The target was the ATP-dependent Clp protease adapter protein ClpS from Crossiella, or possibly one domain of it. Its site was mostly helical, extending from the loop residue Q13 to E42 and mixing nonpolar with polar side chains.

Target sequence: MFPVVLHDDKATQMSVVAYALAEVCRIAPEEAVRLMLLVHNEGKAEVACYTSADEAERVVAQMHFHGIDATVAVTQ

The binder was an antibody Fv, numbered sequentially along each chain. Its residues are marked heavy or light, and unmarked residues belong to the target.

Starting design: VH: EVHLVESGGGLVQPGRSLRLSCAASGFTFSDNSMHWVRQAPGKGLEWVSDISSDGGSTGYADSVKGRFTVSRDNAKNSLYLQMNSLRGEDTAIYYCAKELYDGKYSIPGIMDVWGQGTTVTVSS VL: DIQMTQSPILLSASVGDRVTITCRASQSVGFFVNWYQQRTNGSPRLLIYAATTLLSGVPSRFSGSGSGTDFTLTINSLQPDDEADYYCQQNLEEHSTTFGAGTRLEIK

Here is the predicted structure of the unmutated complex.
């Protein structure tokens, strides 16, 4: 499993994070708002998890395109 | 059982000042961002101001910037609006409202519980 | 500021009708639109947030749809208690929110 983690960035508006979650990860608006709040208030949040490393990296690249700090974490 | 009760409205002359209060009960006031919204007679809703849960961040509509100051006292579960240099166009019912709380955090700009309002009339 | 344009301004309908109220944003607001009801002499009441999410306790005959610039509030099977003013509101950015001018729903 390859979790995607979003990291808070003081320059990035919360609405940008929520919208990217909906568009890139196809997360429903209510859950996108919840995850956005976790990223903002806790500094980071796991927002999705993929079985393919290539899919996870593609999602991270799409998040970077939206100006959002994102990484792939490795689950042991 | 969430309740918001506004007070401090009245009839005032243009150029004068008025201070509105909003008493909160039935929820953890210090966890919630708060808003002021006004409604002129026969008109729609107009957002006025907001303030973060700890009071550290505030916002104002352009129509009131520099004249109105929002504040809160979390020890007293109270929200305030100081209104200076009042004008005829400030005549309205003023509502306080709390932000929707998702169980952990306040959701910016979504106002789920509103008070009954207090009426401010600015007239010569 | 982001302007929210509601239509129609006045809507007249009968009990049991399906009615729609539309709201158009002057720029994209994503899904950051909320809907409020205000009955005569009443305070506003939140119905829907994030364009589509029904607040707990709001009857399921209310629904919201839309994304970007065009949003719709739908009331299926109109009830007498639904007579009210309805407002859309955008909350795209913190400390910067605007309401539509409102739609008056009358029941004939």
């Amino acid at each position: 499993m390859f979790p995607v983690v979003l990291h808070d960035d003081k320059a990035t508006q919360m609405s940008v994070v929520a919208y990217a979650l909906a568009e890139v990860c196809r997360i429903a608006p209510e859950e996108a708002v919840r995850l956005m709040l976790l990223v903002h208030n806790e500094g980071k949040a796991e927002v999705a998890c993929y079985t393919s490393a290539d899919e996870a990296e593609r999602v991270v690249a799409q998040m970077h395109f939206h100006g959002i700090d994102a990484t792939v974490a490795v689950t042991q | 059982e969430v309740h918001l009760v506004e007070s401090g409205g009245g009839l005032v002359q243009p150029g004068r000042s008025l201070r509105l209060s909003c008493a909160a009960s039935g929820f953890t006031f210090s966890d919630n961002s708060m808003h002021w919204v006004r409604q002129a007679p026969g008109k729609g809703l107009e957002w006025v101001s907001d303030i973060s849960s700890d009071g550290g961040s505030t916002g104002y509509a352009d129509s009131v910037k520099g004249r109105f100051t929002v504040s809160r006292d979390n020890a007293k579960n109270s929200l305030y609006l100081q209104m200076n240099s009042l004008r005829g166009e400030d005549t309205a019912i003023y509502y306080c409202a709390k932000e929707l709380y998702d169980g952990k955090y306040s959701i910016p700009g979504i106002m789920d519980v509103w008070g009954q309002g207090t009426t401010v009339t600015v007239s010569s | 500021d982001i302007q929210m344009t509601q239509s129609p301004i006045l809507l007249s309908a009968s009990v049991g009708d399906r009615v729609t109220i539309t709201c158009r944003a002057s720029q994209s607001v994503g899904f950051f639109v909320n809907w409020y009801q205000q009955r005569t002499n009443g305070s506003p009441r939140l119905l829907i947030y994030a364009a589509t999410t029904l607040l707990s306790g709001v009857p399921s005959r209310f629904s919201g749809s839309g994304s970007g610039t065009d949003f719709t509030l739908t009331i299926n099977s109109l009830q007498p208690d639904d007579e009210a003013d309805y407002y859309c509101q955008q909350n795209l950015e913190e400390h910067s929110t605007t309401f539509g001018a409102g739609t008056r729903l009358e029941i004939k």

All structures and binding outcomes were computed, not measured. Each variant was compared with the baseline, the best design up to that point.

It seemed that light F31W + light L92I left predicted affinity far lower, with no reliable binding pose. Light F31 in CDR-L1 had nestled among A18, Y19, A22, P29 and V33, while light L92 in CDR-L3 had touched S15 and made a backbone hydrogen bond to it. A larger ring or a β-branched side chain may have fitted poorly, but the two effects could not be separated.

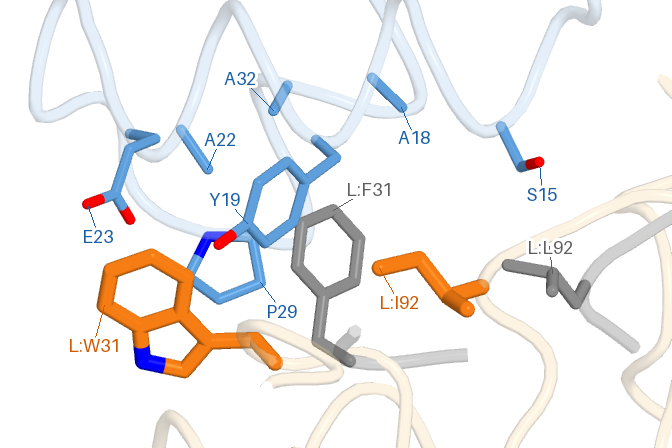
Light F31W + light L92I near S15, A18, Y19, A22 and P29, with old side chains gray, new ones orange and target residues blue. The close-ups each come from a single predicted structure, whose polar contacts are dashed; the discussion ignores those that don't recur across predictions.

Light F32L + light T53K pushed predicted binding sharply downward, and the complex could not be placed with confidence. Light F32 had rested against S15 and A18, and light T53 in CDR-L2 against E30. Lysine might have complemented that glutamate, but any such benefit did not rescue a variant that also lost an aromatic ring.

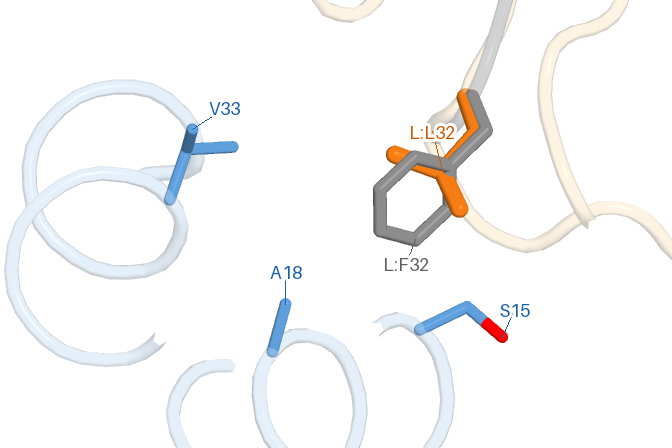
Light F32L, laid onto the earlier design's pose, near S15, A18 and V33.

Heavy Y105G + light T53V appeared to hurt predicted binding severely, leaving the pose uncertain. Heavy Y105 in CDR-H3 had lain against L37, N41 and E42 and hydrogen-bonded to E42. Glycine removed that whole side chain and probably loosened the loop, a more drastic change than valine beside E30.

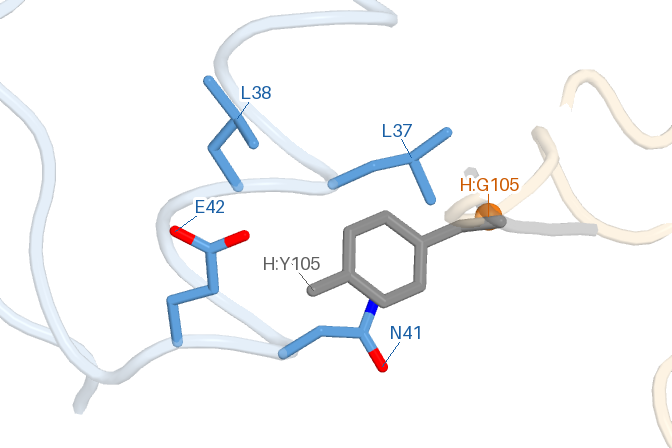
Heavy Y105G, laid onto the earlier design's pose, near L37, L38, N41 and E42.

For heavy Y105I + light A50S, the prediction was strongly unfavorable, and no dependable pose emerged. Light A50 in CDR-L2 had only grazed P29. Isoleucine offered neither tyrosine's flat ring nor its hydroxyl for E42, making heavy position 105 the likelier cause.

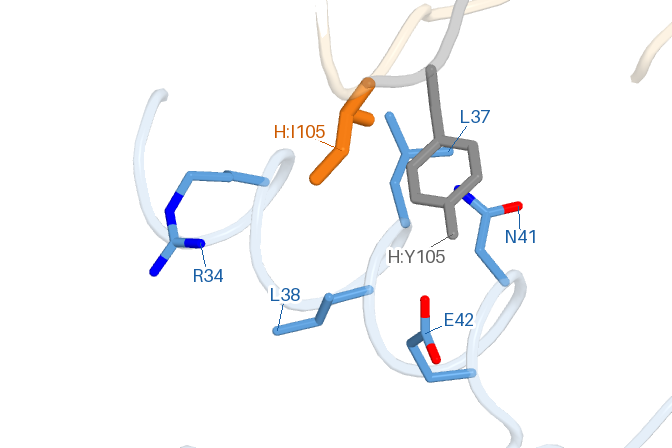
Heavy Y105I near R34, L37, L38, N41 and E42.

Heavy D102G + heavy I107E, both in CDR-H3, seemed to leave modelled affinity much lower, without a trustworthy pose. Heavy D102 had brushed R34 and L37, and heavy I107 had leaned on V33. A carboxylate against valine was probably costly, and glycine may also have relaxed the loop.

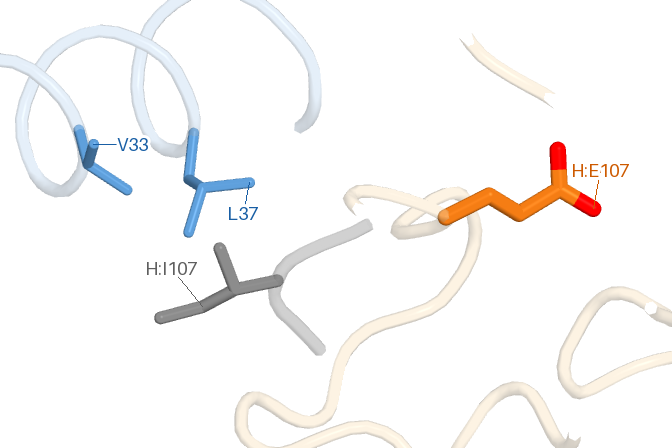
Heavy I107E, laid onto the earlier design's pose, near V33 and L37.

Light T52I + light L92D drove predicted binding far down. Light position 52 in CDR-L2 lost its faint contact with P29, while light D92 went beyond leucine's S15 contacts to hydrogen-bond with Q13, M14 and S15. The pose shifted, bringing new contacts with Q13, H40 and N41. However, it lost the heavy K104 salt bridge and heavy Y105 hydrogen bond to E42, along with heavy I107's contact with V33. The new polar bonds apparently did not compensate.

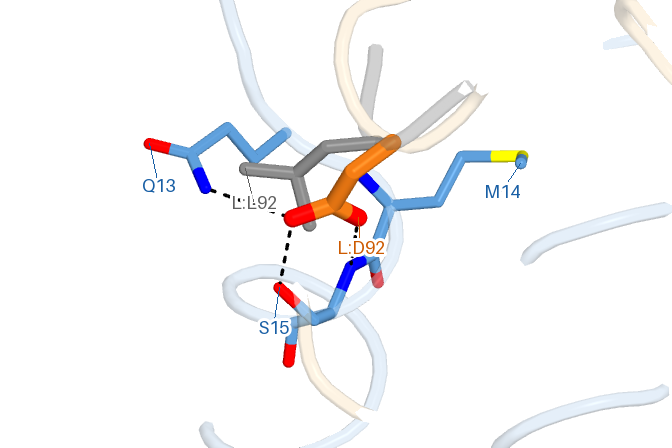
Light L92D near Q13, M14 and S15, with the old binder laid onto the new pose.

Light T53V + light E93N appeared to help predicted binding, and both mutations entered the baseline. Light V53 stayed against E30, while light N93 in CDR-L3 turned a simple contact with Q13 into a hydrogen bond. Two amides can pair as donor and acceptor, which may explain the gain, though neither mutation was isolated. Valine's acceptability here suggested that heavy Y105G had caused the earlier loss.

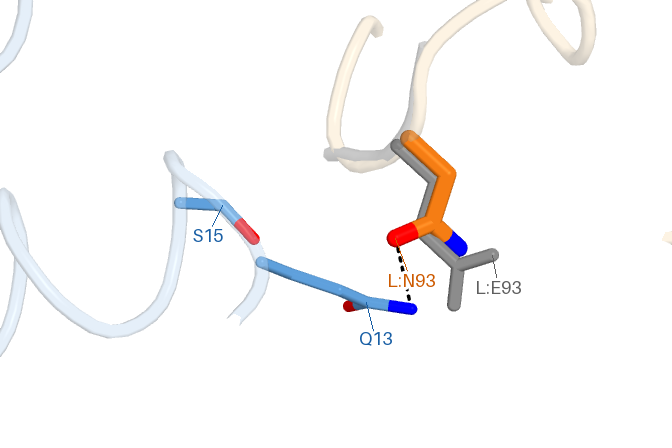
Light E93N near Q13 and S15.

The computed verdict on heavy P108L + light E94Q was strongly unfavorable, with the pose unresolved. Heavy P108 in CDR-H3 and light E94 in CDR-L3 had both contacted M14. Replacing proline may have released a useful backbone constraint, although the glutamine could also have contributed.

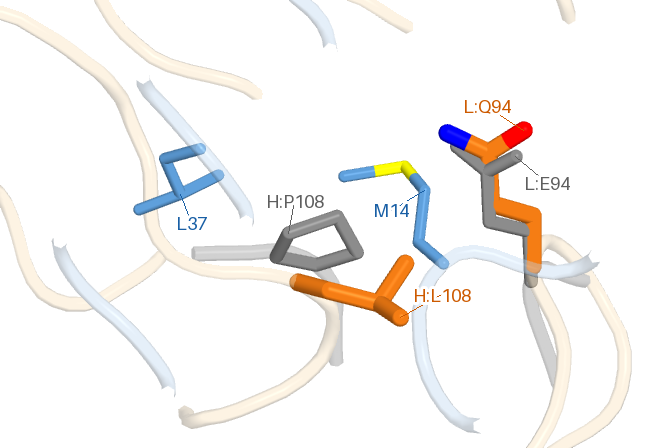
Heavy P108L + light E94Q near M14 and L37.

It seemed that heavy L100Y + light L92W left predicted affinity higher, and the pair was carried forward. Heavy position 100 in CDR-H3 made no consistent target contact before or after. Light W92 kept the backbone hydrogen bond to S15, added one to Q13 and extended its packing to V16 and Y19, while light E94 lost contact with M14. The broad indole plausibly covered surface that smaller side chains could not reach, though an indirect role for heavy Y100 remained possible.

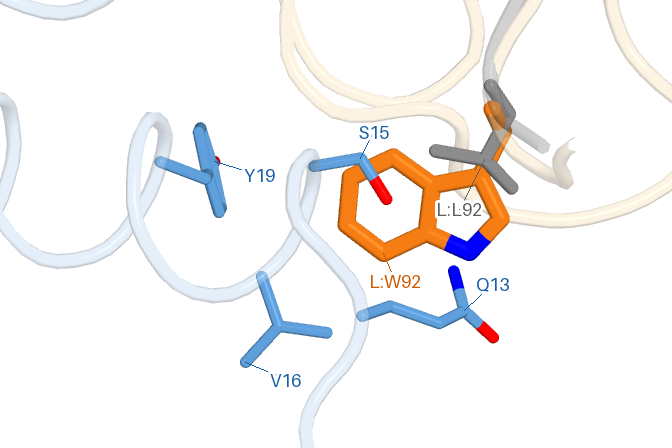
Light L92W near Q13, S15, V16 and Y19.

Light G30Y + light F31H sent modelled binding steeply downward and gave no credible pose. Light G30 in CDR-L1 had skimmed Y19, so tyrosine may have crowded it. Histidine also put a more polar ring in the largely nonpolar patch that light F31 had filled.

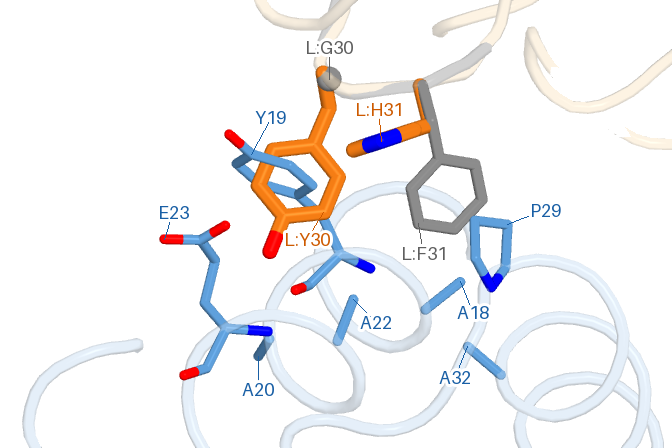
Light G30Y + light F31H, laid onto the earlier design's pose, near A18, Y19, A22 and P29.

Light A50K + light T52W appeared very damaging to predicted binding, and the binder's position became uncertain. Both original residues had just reached P29, with light A50 also brushing V33. There may have been too little room for larger side chains, or too nonpolar a setting for lysine.

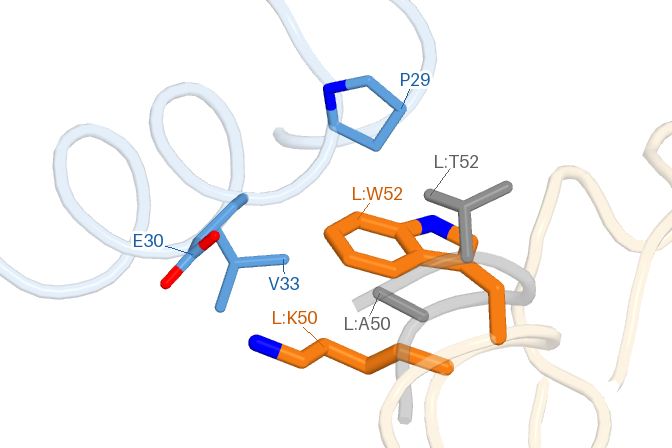
Light A50K + light T52W near P29, E30 and V33.

Heavy K104D + light V53I was computed to be unfavorable. Light I53 touched E30 as valine had. In CDR-H3, heavy D104 gave up lysine's salt bridge with E42 and found no stable partner, and heavy Y105 lost its packing against E42. Placing an acid near that glutamate may have been repulsive.

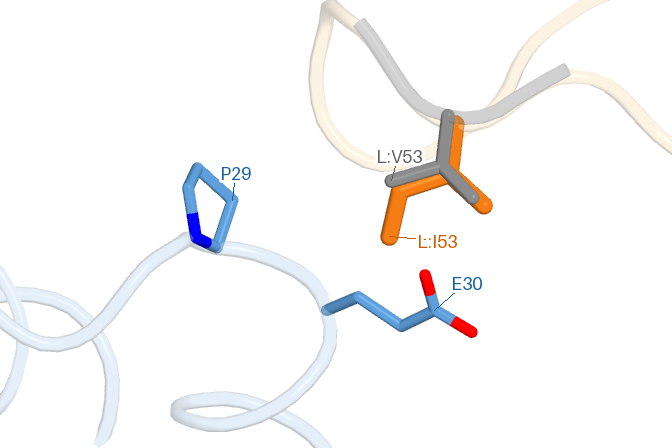
Light V53I near P29 and E30.

Heavy Y105F + light Y49R seemed to leave predicted affinity lower. Heavy F105 kept L37 and N41 and reached L38, but lost both packing and hydrogen bonding with E42. The framework residue light Y49 had scarcely met E30, whereas arginine lay against it in a salt bridge. Light F32 gained V33, and light E94 replaced heavy P108 against M14. These gains apparently failed to offset the losses, notably the tyrosine hydroxyl.

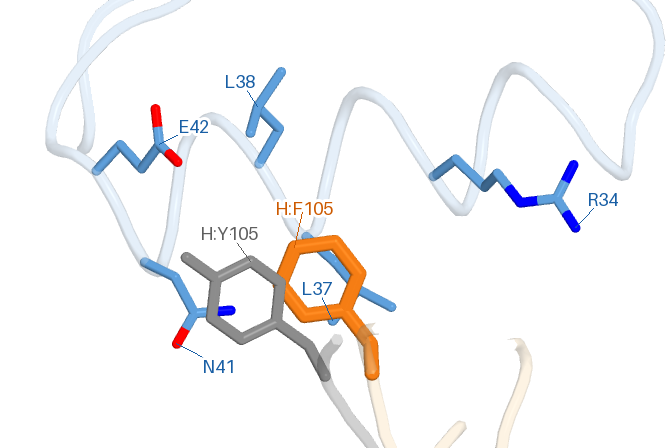
Heavy Y105F near R34, L37, L38, N41 and E42.

Heavy D102Y + heavy S106P pushed predicted binding upward and was adopted into the baseline. Where aspartate had contacted L37, heavy Y102 spanned E30, R34 and L37 and hydrogen-bonded to E30. Heavy P106, like serine, only brushed L37 but may have stiffened CDR-H3. The heavy K104 salt bridge with E42 disappeared, suggesting that it was dispensable in this setting.

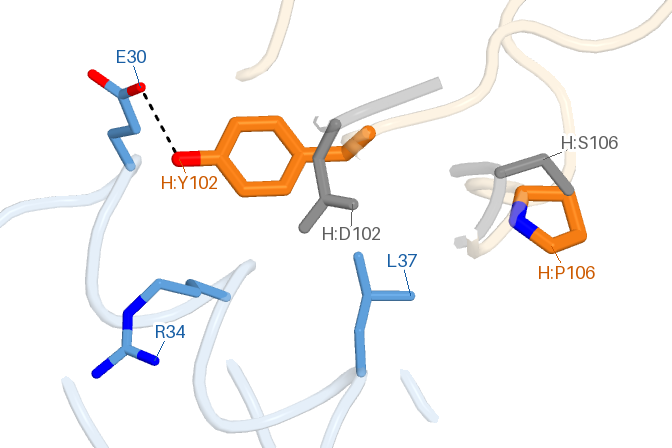
Heavy D102Y + heavy S106P near E30, R34 and L37.

Heavy P106E + light F31L appeared to hurt modelled binding. Heavy E106 remained marginal to L37. Light L31 retained A18, Y19, A22 and P29 but lost phenylalanine's contacts with A32 and V33, and heavy Y105 no longer lay against E42. Incomplete filling of the patch, a freer CDR-H3 or both could account for the decline.

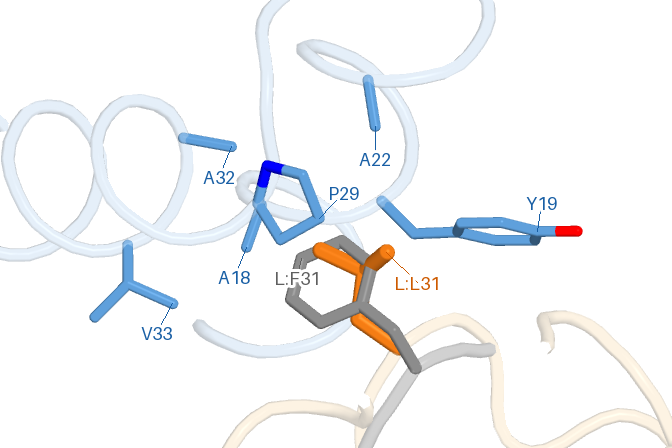
Light F31L near A18, Y19, A22, P29, A32 and V33.

For heavy Y102F + heavy P106I, the prediction was unfavorable. Heavy F102 still covered E30, R34 and L37 but could not hydrogen-bond to E30. Heavy I106 stayed at the edge of L37, and heavy Y105 again lost its packing against E42. That loss accompanied both proline replacements, hinting that proline helped position the neighboring tyrosine.

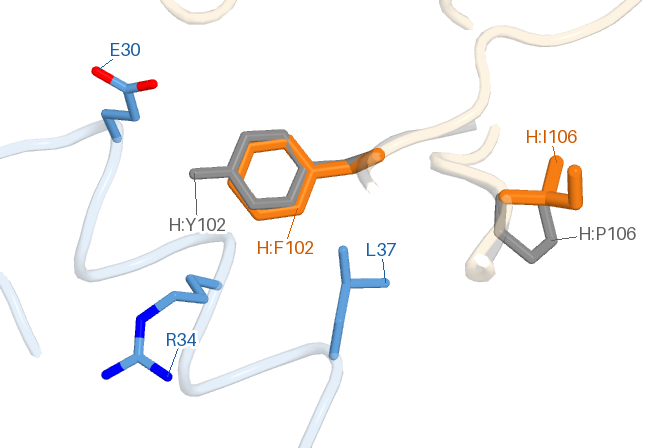
Heavy Y102F + heavy P106I near E30, R34 and L37.

It seemed that heavy Y105F + light T52Y left computed affinity lower. Light Y52 made fuller contact with P29 than threonine had, but heavy F105 kept only L37 and N41, losing E42 and its hydrogen bond. A second decline with a different partner mutation supported a role for that hydroxyl.

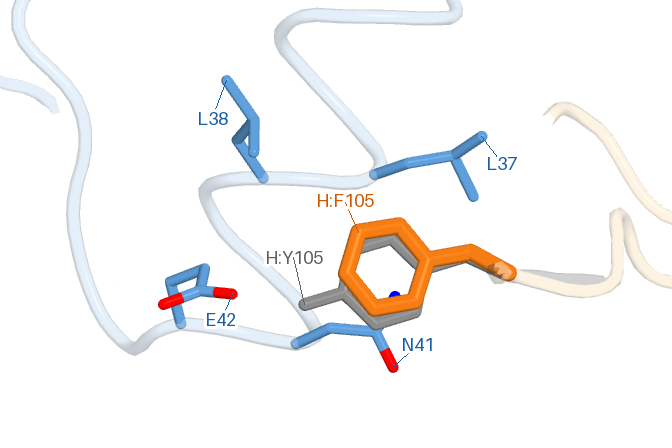
Heavy Y105F near L37, L38, N41 and E42.

The best design overall combined heavy L100Y + D102Y + S106P with light T53V + L92W + E93N. Its predicted binding was far better than that of the starting design, and its interface was modelled with confidence.

Final design: VH: EVHLVESGGGLVQPGRSLRLSCAASGFTFSDNSMHWVRQAPGKGLEWVSDISSDGGSTGYADSVKGRFTVSRDNAKNSLYLQMNSLRGEDTAIYYCAKEYYYGKYPIPGIMDVWGQGTTVTVSS VL: DIQMTQSPILLSASVGDRVTITCRASQSVGFFVNWYQQRTNGSPRLLIYAATVLLSGVPSRFSGSGSGTDFTLTINSLQPDDEADYYCQQNWNEHSTTFGAGTRLEIK

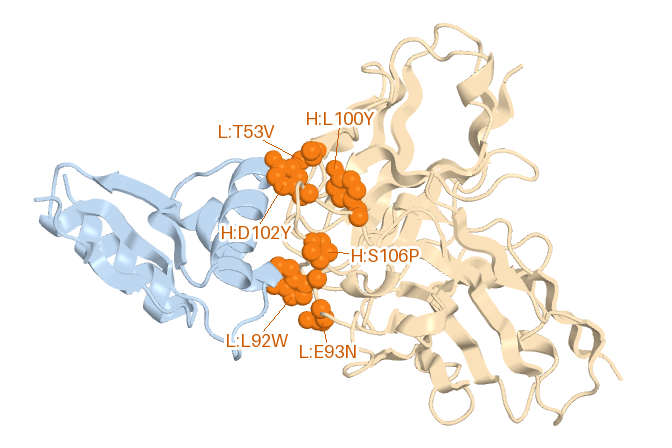
The whole final complex, with the target pale blue, the binder pale orange and side chains that differ from the start as orange spheres.

Although mutations were only assessed in pairs, the predictions favored aromatic side chains across this helical surface, with hydrogen bonds to its polar residues. They preferred phenylalanine at light 31 in the patch formed by A18, Y19, A22, P29, A32 and V33, phenylalanine at light 32 against S15 and A18, and tryptophan at light 92 over S15, V16 and Y19. Heavy 102 and 105 were best as tyrosines, with rings against L37 and hydroxyls available to E30 and E42, respectively. Support came from light N93 bonding to Q13, light V53 beside E30, heavy I107 against V33 and L37, heavy P108 against M14, and possibly a stiffening proline at heavy 106.

The predictions argued against replacing those aromatics, removing either tyrosine hydroxyl or either proline, introducing acids at heavy 104, heavy 107 or light 92, and adding bulk at light 30, 50 or 52. Extra hydrogen bonds or a new salt bridge did not improve predicted binding when established contacts were lost with them.